Target, a bacterial antibiotic biosynthesis monooxygenase: MFVIAGTIAVDPSKRAQAVEPAAEMMRETRKEPGNLDYAFSLDMGEPGTIRVFEQWESQEALDLHFASPHMARFRETLGELGITGMNMQRYEIESVGPLF

Starting design, a 93-residue minibinder: MKKYGKFLVELEVYPAEEYTNLKGKTAKYTIIVTFLSPTQLTGKEMTEIYDIAKKAAKDDGYEVVGFLGGPNIEKNPDGTFTIELPVYAMKLQ

Folding the sequences together gives this model.
């Protein structure tokens, strides 16, 4: 089990155009076997920054995700919006539970 | 670095824990595929870098059998872009 998290930077003037494509991507990805969480969020303090959080059961689940039609569509949409930065990290997770 | 279209490409190869993909191919290496681009990536290029990574790895004797995640993309001070794409690879004969 692992987490992928980070940021995607787009032109702030185009960030509204990302909203519906990102929502579609989240809806489709959340249906995938082995996806535990998948979220895009607009950064409240940094215009043009999209925060990404993904949680996956296995590498096999991630491999299927990368091959999906909705992933291919989303890549093209992001490129058309203009990506000025992308910083993604992978976290190997020992345990997950309620804070308390 | 080798040129693939507009990109200059360099590979850094590291030993990795074994990974076996859904087709039964086993990688023993992680490769960081680094692209230097004179301009921002287009939508088409956001997909093409995956194919270029496969070709660049193959030209260096490796088969890409999986991807660890999405690319990292950074705009450099001179206006060029650095893209890093980590892949799982097996060594070809």
């Amino acid at each position: 089990m692992f987490v992928i998290a980070g940021t995607i930077a787009v032109d702030p003037s185009k960030r509204a155009q990302a909203v519906e494509p990102a929502a579609e991507m989240m809806r489709e990805t959340r249906k995938e076997p082995g996806n535990l969480d998948y979220a895009f969020s607009l950064d409240m303090g940094e215009p043009g920054t999209i925060r990404v959080f993904e949680q996956w059961e296995s590498q096999e689940a991630l491999d299927l995700h990368f091959a999906s039609p909705h992933m291919a569509r989303f890549r093209e949409t992001l490129g058309e919006l203009g990506i000025t930065g992308m910083n993604m990290q992978r976290y190997e997770i020992e345990s997950v539970g309620p804070l308390f | 670095m080798k040129k693939y279209g507009k990109f200059l490409v360099e590979l850094e190869v590291y030993p990795a824990e074994e990974y076996t993909n859904l087709k039964g191919k086993t990688a023993k290496y992680t490769i960081i595929v680094t692209f230097l681009s004179p301009t921002q990536l287009t939508g088409k290029e956001m997909t093409e870098i995956y194919d270029i990574a496969k070709k660049a790895a193959k030209d260096d004797g490796y088969e890409v059998v999986g991807f660890l995640g999405g690319p990292n993309i950074e705009k450099n001070p001179d206006g060029t872009f650095t893209i890093e794409l980590p892949v799982y690879a097996m060594k070809l004969q």

The site spans a helical stretch of the target, from Q59 to E80, the loop at G82 and I83, and strands carrying I4 and T84 to R90. Initially, binder Y19, L22 and F67 meet the early part of the helical stretch, binder M46 and Y50 rest against target R75, and binder N72 and I73 hydrogen-bond to the target's strand backbone. All structures and effects on binding described here come from computational prediction, not from experiment. Each candidate is made from, and compared with, the best design so far, called the incumbent.

T47→N is predicted to strengthen binding greatly. In the binder's first helix, threonine only grazes target R75 and E76. Asparagine lies against target A72 and R75, hydrogen-bonding to R75 and to the A72 backbone. Its amide probably reaches polar partners that the shorter threonine cannot. This candidate becomes the incumbent.

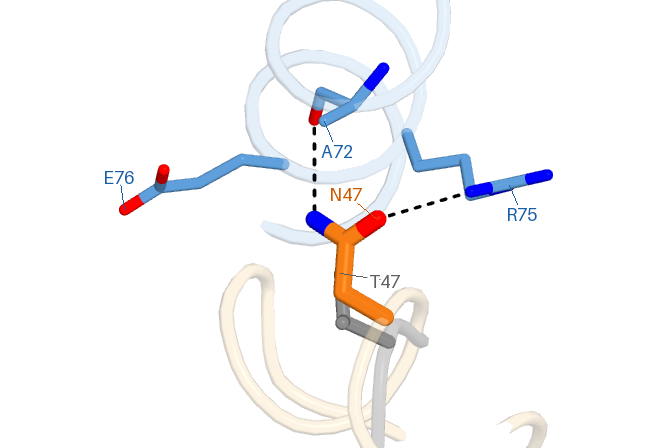
T47→N beside target A72, R75 and E76, with the old side chain gray, the new one orange and target residues blue. Only one of the repeated predictions is pictured each time, with dashes for its possible hydrogen bonds; only those that persist from model to model count as bonds in the text.

With M46→P + G66→I, computed binding goes down sharply. Binder M46 had rested against target R75 and I83, and strand residue G66 had skimmed target D63. The candidate cannot be placed reliably on the target. Proline may disrupt the helix, or isoleucine may crowd the interface; neither is kept.

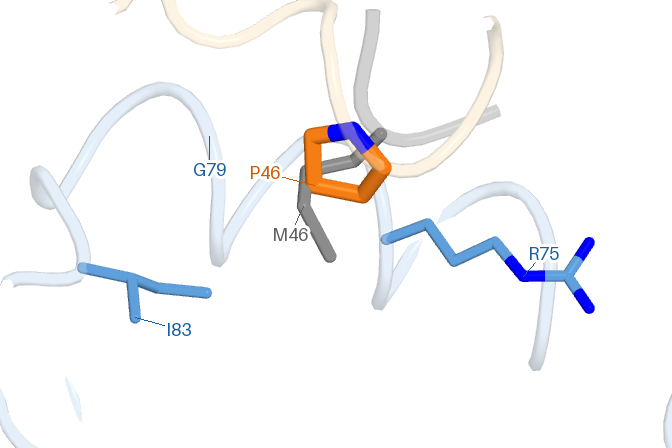
M46→P with target R75, G79 and I83.

D51→E leaves computed binding about the same. Neither acid makes lasting contact with the target from this helix position. The backbone hydrogen bond from binder L68 to target R90 disappears without evident cost, and the incumbent stays.

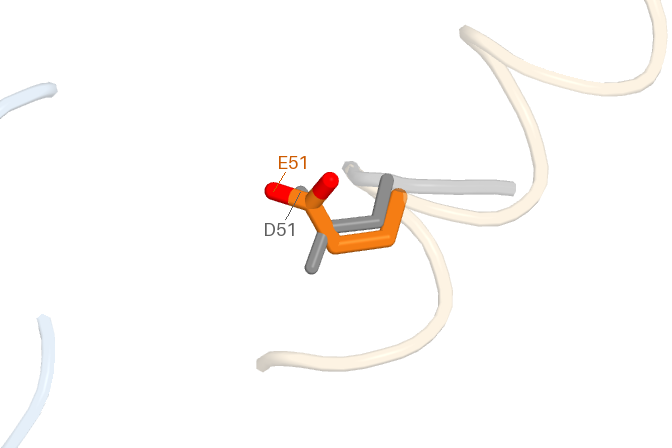
D51→E, with no target residue near enough to show.

G69→I + I73→V is computed to be neutral. In the binder's loop, I69 gains packing against target I4, M88 and R90, while V73 preserves the strand's contacts with target G85 and M86. Packing against target I83 and T84 is lost elsewhere, so gains and losses may cancel. The pair is set aside.

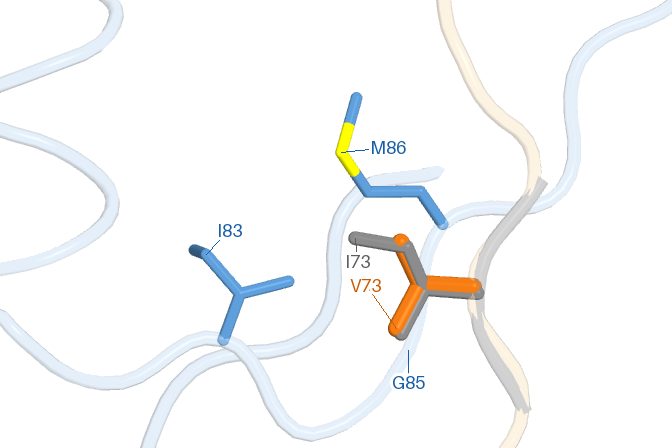
I73→V with target I83, G85 and M86.

L68→K brings no appreciable predicted change. The loop keeps its backbone hydrogen bond to target R90, and lysine also lies along that arginine, where like charges may offset the added contact. Leucine stays.

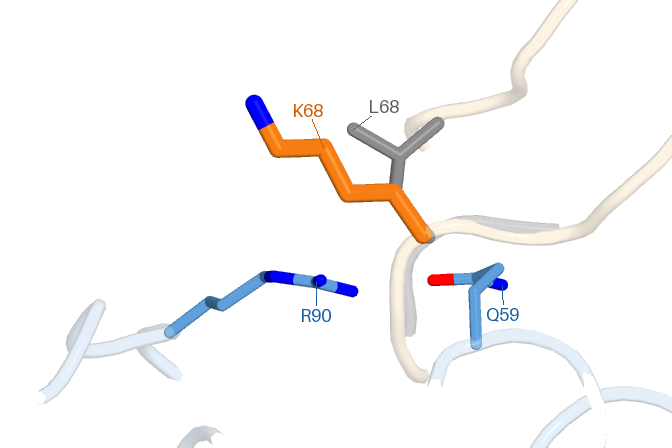
L68→K with target Q59 and R90.

The modelled interface improves with L22→P. Both residues sit against target E60 and L64, so the contacts do not explain the difference. Proline restricts the backbone and may hold this binder loop in a suitable shape. The replacement is carried forward alongside N47.

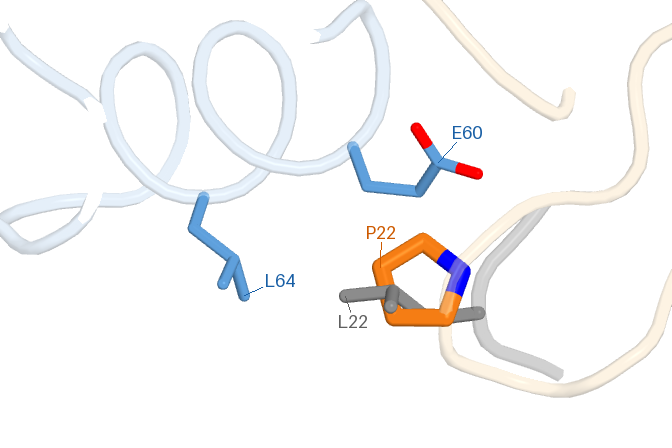
L22→P with target E60 and L64.

T42→F + F67→I is predicted to weaken binding. Binder loop position 42 still only brushes target G79. Strand position 67 retains its backbone hydrogen bonds to target Q59 and D63 and its contact with F66. Nearby, binder G43 gains a backbone bond to target G79, and binder M46 trades target I83 for L78. An aromatic ring may suit target F66 better than isoleucine does, but the replacements are not tested separately. Both are dropped.

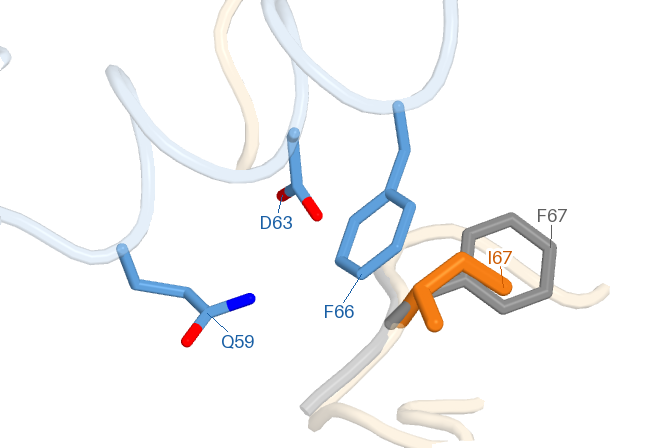
F67→I with target Q59, D63 and F66.

Computed binding holds roughly steady with F81→V. The smaller strand residue loses touch with target T84, and binder Q40 and M46 release target I83, suggesting that these contacts contribute little. The incumbent keeps phenylalanine.

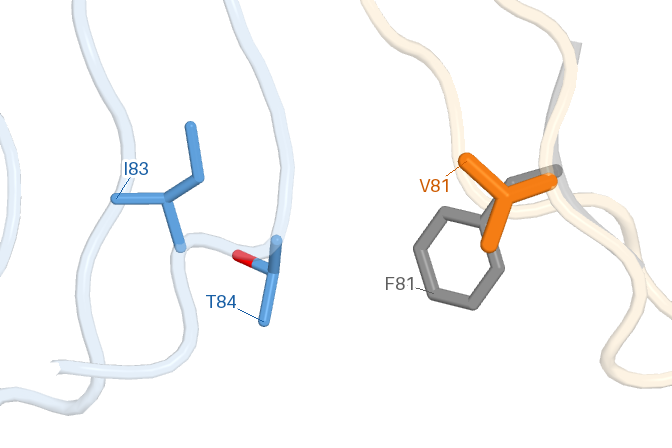
F81→V with target I83 and T84.

K75→L makes little predicted difference and is not retained. Either side chain on this binder strand scarcely reaches target T84. A new hydrogen bond from binder Q40 to the target I83 backbone brings no evident benefit.

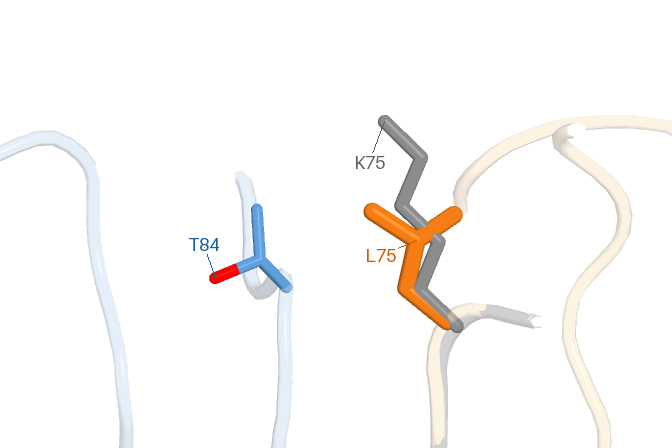
K75→L with target T84.

G69→D + G70→F is computed to be unfavorable. In the binder's loop, D69 remains only lightly in touch with target I4 and F66, while F70 settles against target M71 and M88. However, backbone hydrogen bonds from binder F67 to target D63 and from binder L68 to target R90 are lost. Replacing both flexible glycines may distort this segment, and the incumbent stands.

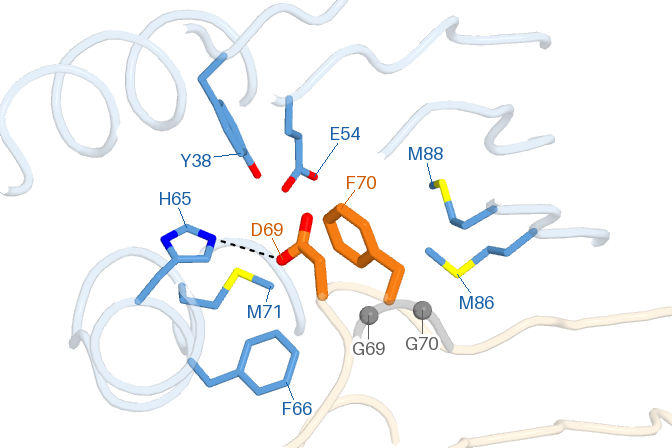
G69→D + G70→F with target Y38, E54, H65, F66, M71, M86 and M88.

L68→D gives a predicted loss and is discarded. Aspartate forms a salt bridge with target R90 in place of the backbone hydrogen bond, and binder F67 again loses its bond to target D63. Since D51→E sheds the R90 bond without penalty, the disturbance at target D63 is the likelier cause.

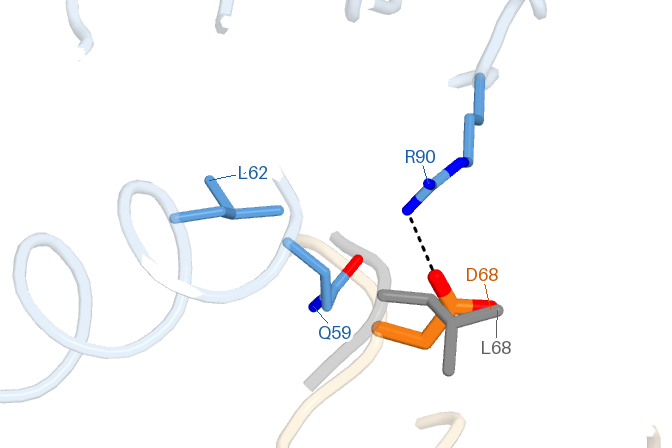
L68→D with target Q59, L62 and R90.

With T42→H, predicted binding is essentially unchanged, and threonine stays. Histidine likewise just skims target G79. Binder G43 and M46 shift their contacts as they do with T42→F + F67→I, which hints that those shifts do not account for that pair's predicted loss.

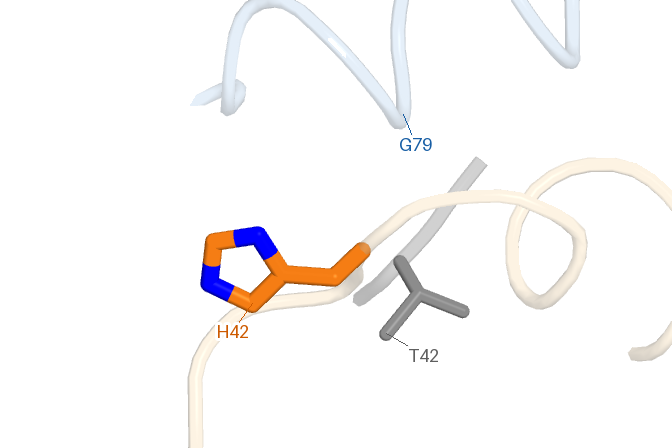
T42→H with target G79.

P71→D yields neither a predicted gain nor a loss. This loop position gives up packing against target M86 for a backbone hydrogen bond with target M88, while binder N72 loses its own bond to M88. The exchange appears even, and proline remains.

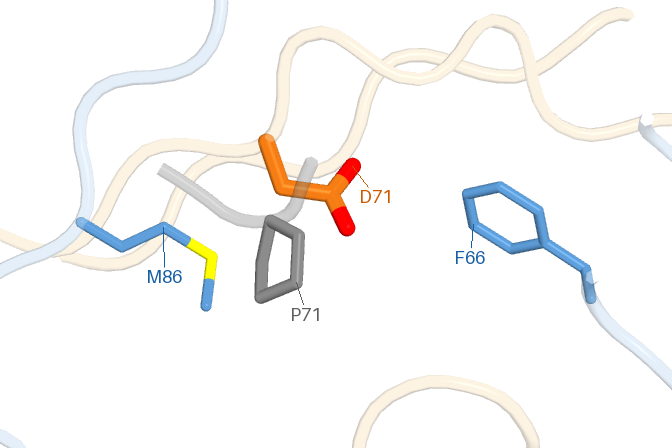
P71→D with target F66 and M86.

For T42→N + F67→Y, computed binding goes up. Binder N42 stays marginal to target G79, and Y67 keeps phenylalanine's contacts with target Q59, D63 and F66. Binder N72 gains contact with target N87, while binder M46 loses target I83. Tyrosine preserves the aromatic ring but shows no new hydrogen bond, and neither replacement can be credited alone. Both enter the incumbent.

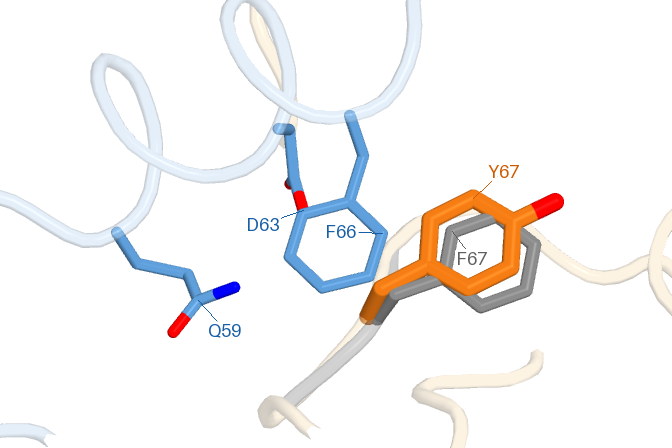
F67→Y with target Q59, D63 and F66.

With G43→R + N47→I, the modelled interface deteriorates severely. In the binder's helix, R43 turns glycine's light contacts into packing against target E76 and E80 and a salt bridge with E76. I47 lies against target A72, R75 and E76 but cannot make asparagine's hydrogen bonds. Their loss plausibly outweighs the added contacts, although arginine may carry its own cost. Neither replacement is kept.

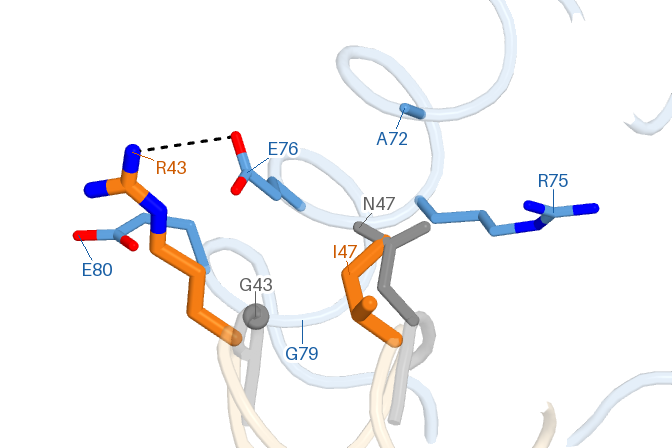
G43→R + N47→I with target A72, R75, E76, G79 and E80.

N47→T is predicted to weaken binding. Restoring threonine removes the hydrogen bonds to target A72 and R75, leaving only glancing contact, and binder N72 parts from target N87. This reversal supports a role for the amide, and asparagine stays.

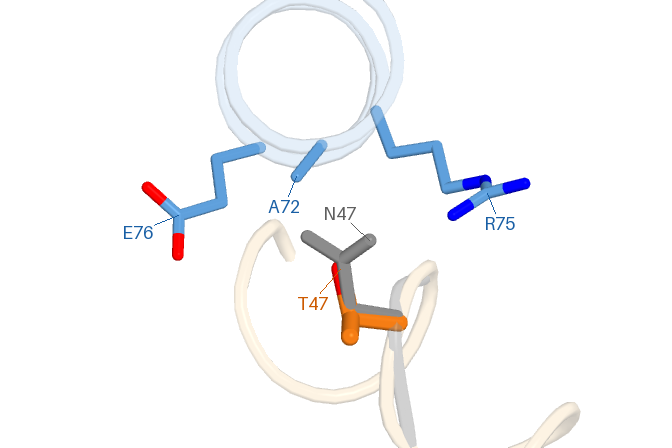
N47→T with target A72, R75 and E76.

The best design overall carries L22→P + T42→N + T47→N + F67→Y. Its interface is modelled with confidence, and its predicted binding is far stronger than that of the start.

Final sequence: MKKYGKFLVELEVYPAEEYTNPKGKTAKYTIIVTFLSPTQLNGKEMNEIYDIAKKAAKDDGYEVVGYLGGPNIEKNPDGTFTIELPVYAMKLQ

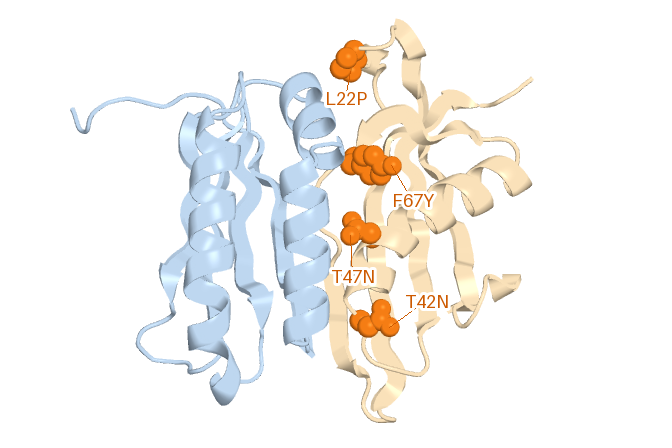
The final complex, with the target pale blue, the binder pale orange and side chains that differ from the start as orange spheres.

Against this target, the predictions most clearly favor asparagine at binder position 47, hydrogen-bonded to target A72 and R75, with binder M46 and Y50 also resting on that arginine. They favor proline at binder position 22, against target E60 and L64, and an aromatic tyrosine at 67, against target F66, though the tyrosine is tested only together with N42. Binder Y19 and the backbone of position 67 engage target Q59 and D63, while binder N72 and a branched hydrophobic residue at 73 hold the target strand from G85 to M88.

Binder positions 51, 71, 75 and 81 tolerate the replacements tried. The predictions disfavor threonine at 47 and aspartate at 68, as well as the pairs P46 with I66, F42 with I67, D69 with F70, and R43 with I47. Added salt bridges or bulk bring no computed benefit where the hydrogen bonds of binder positions 47 or 67 are lost.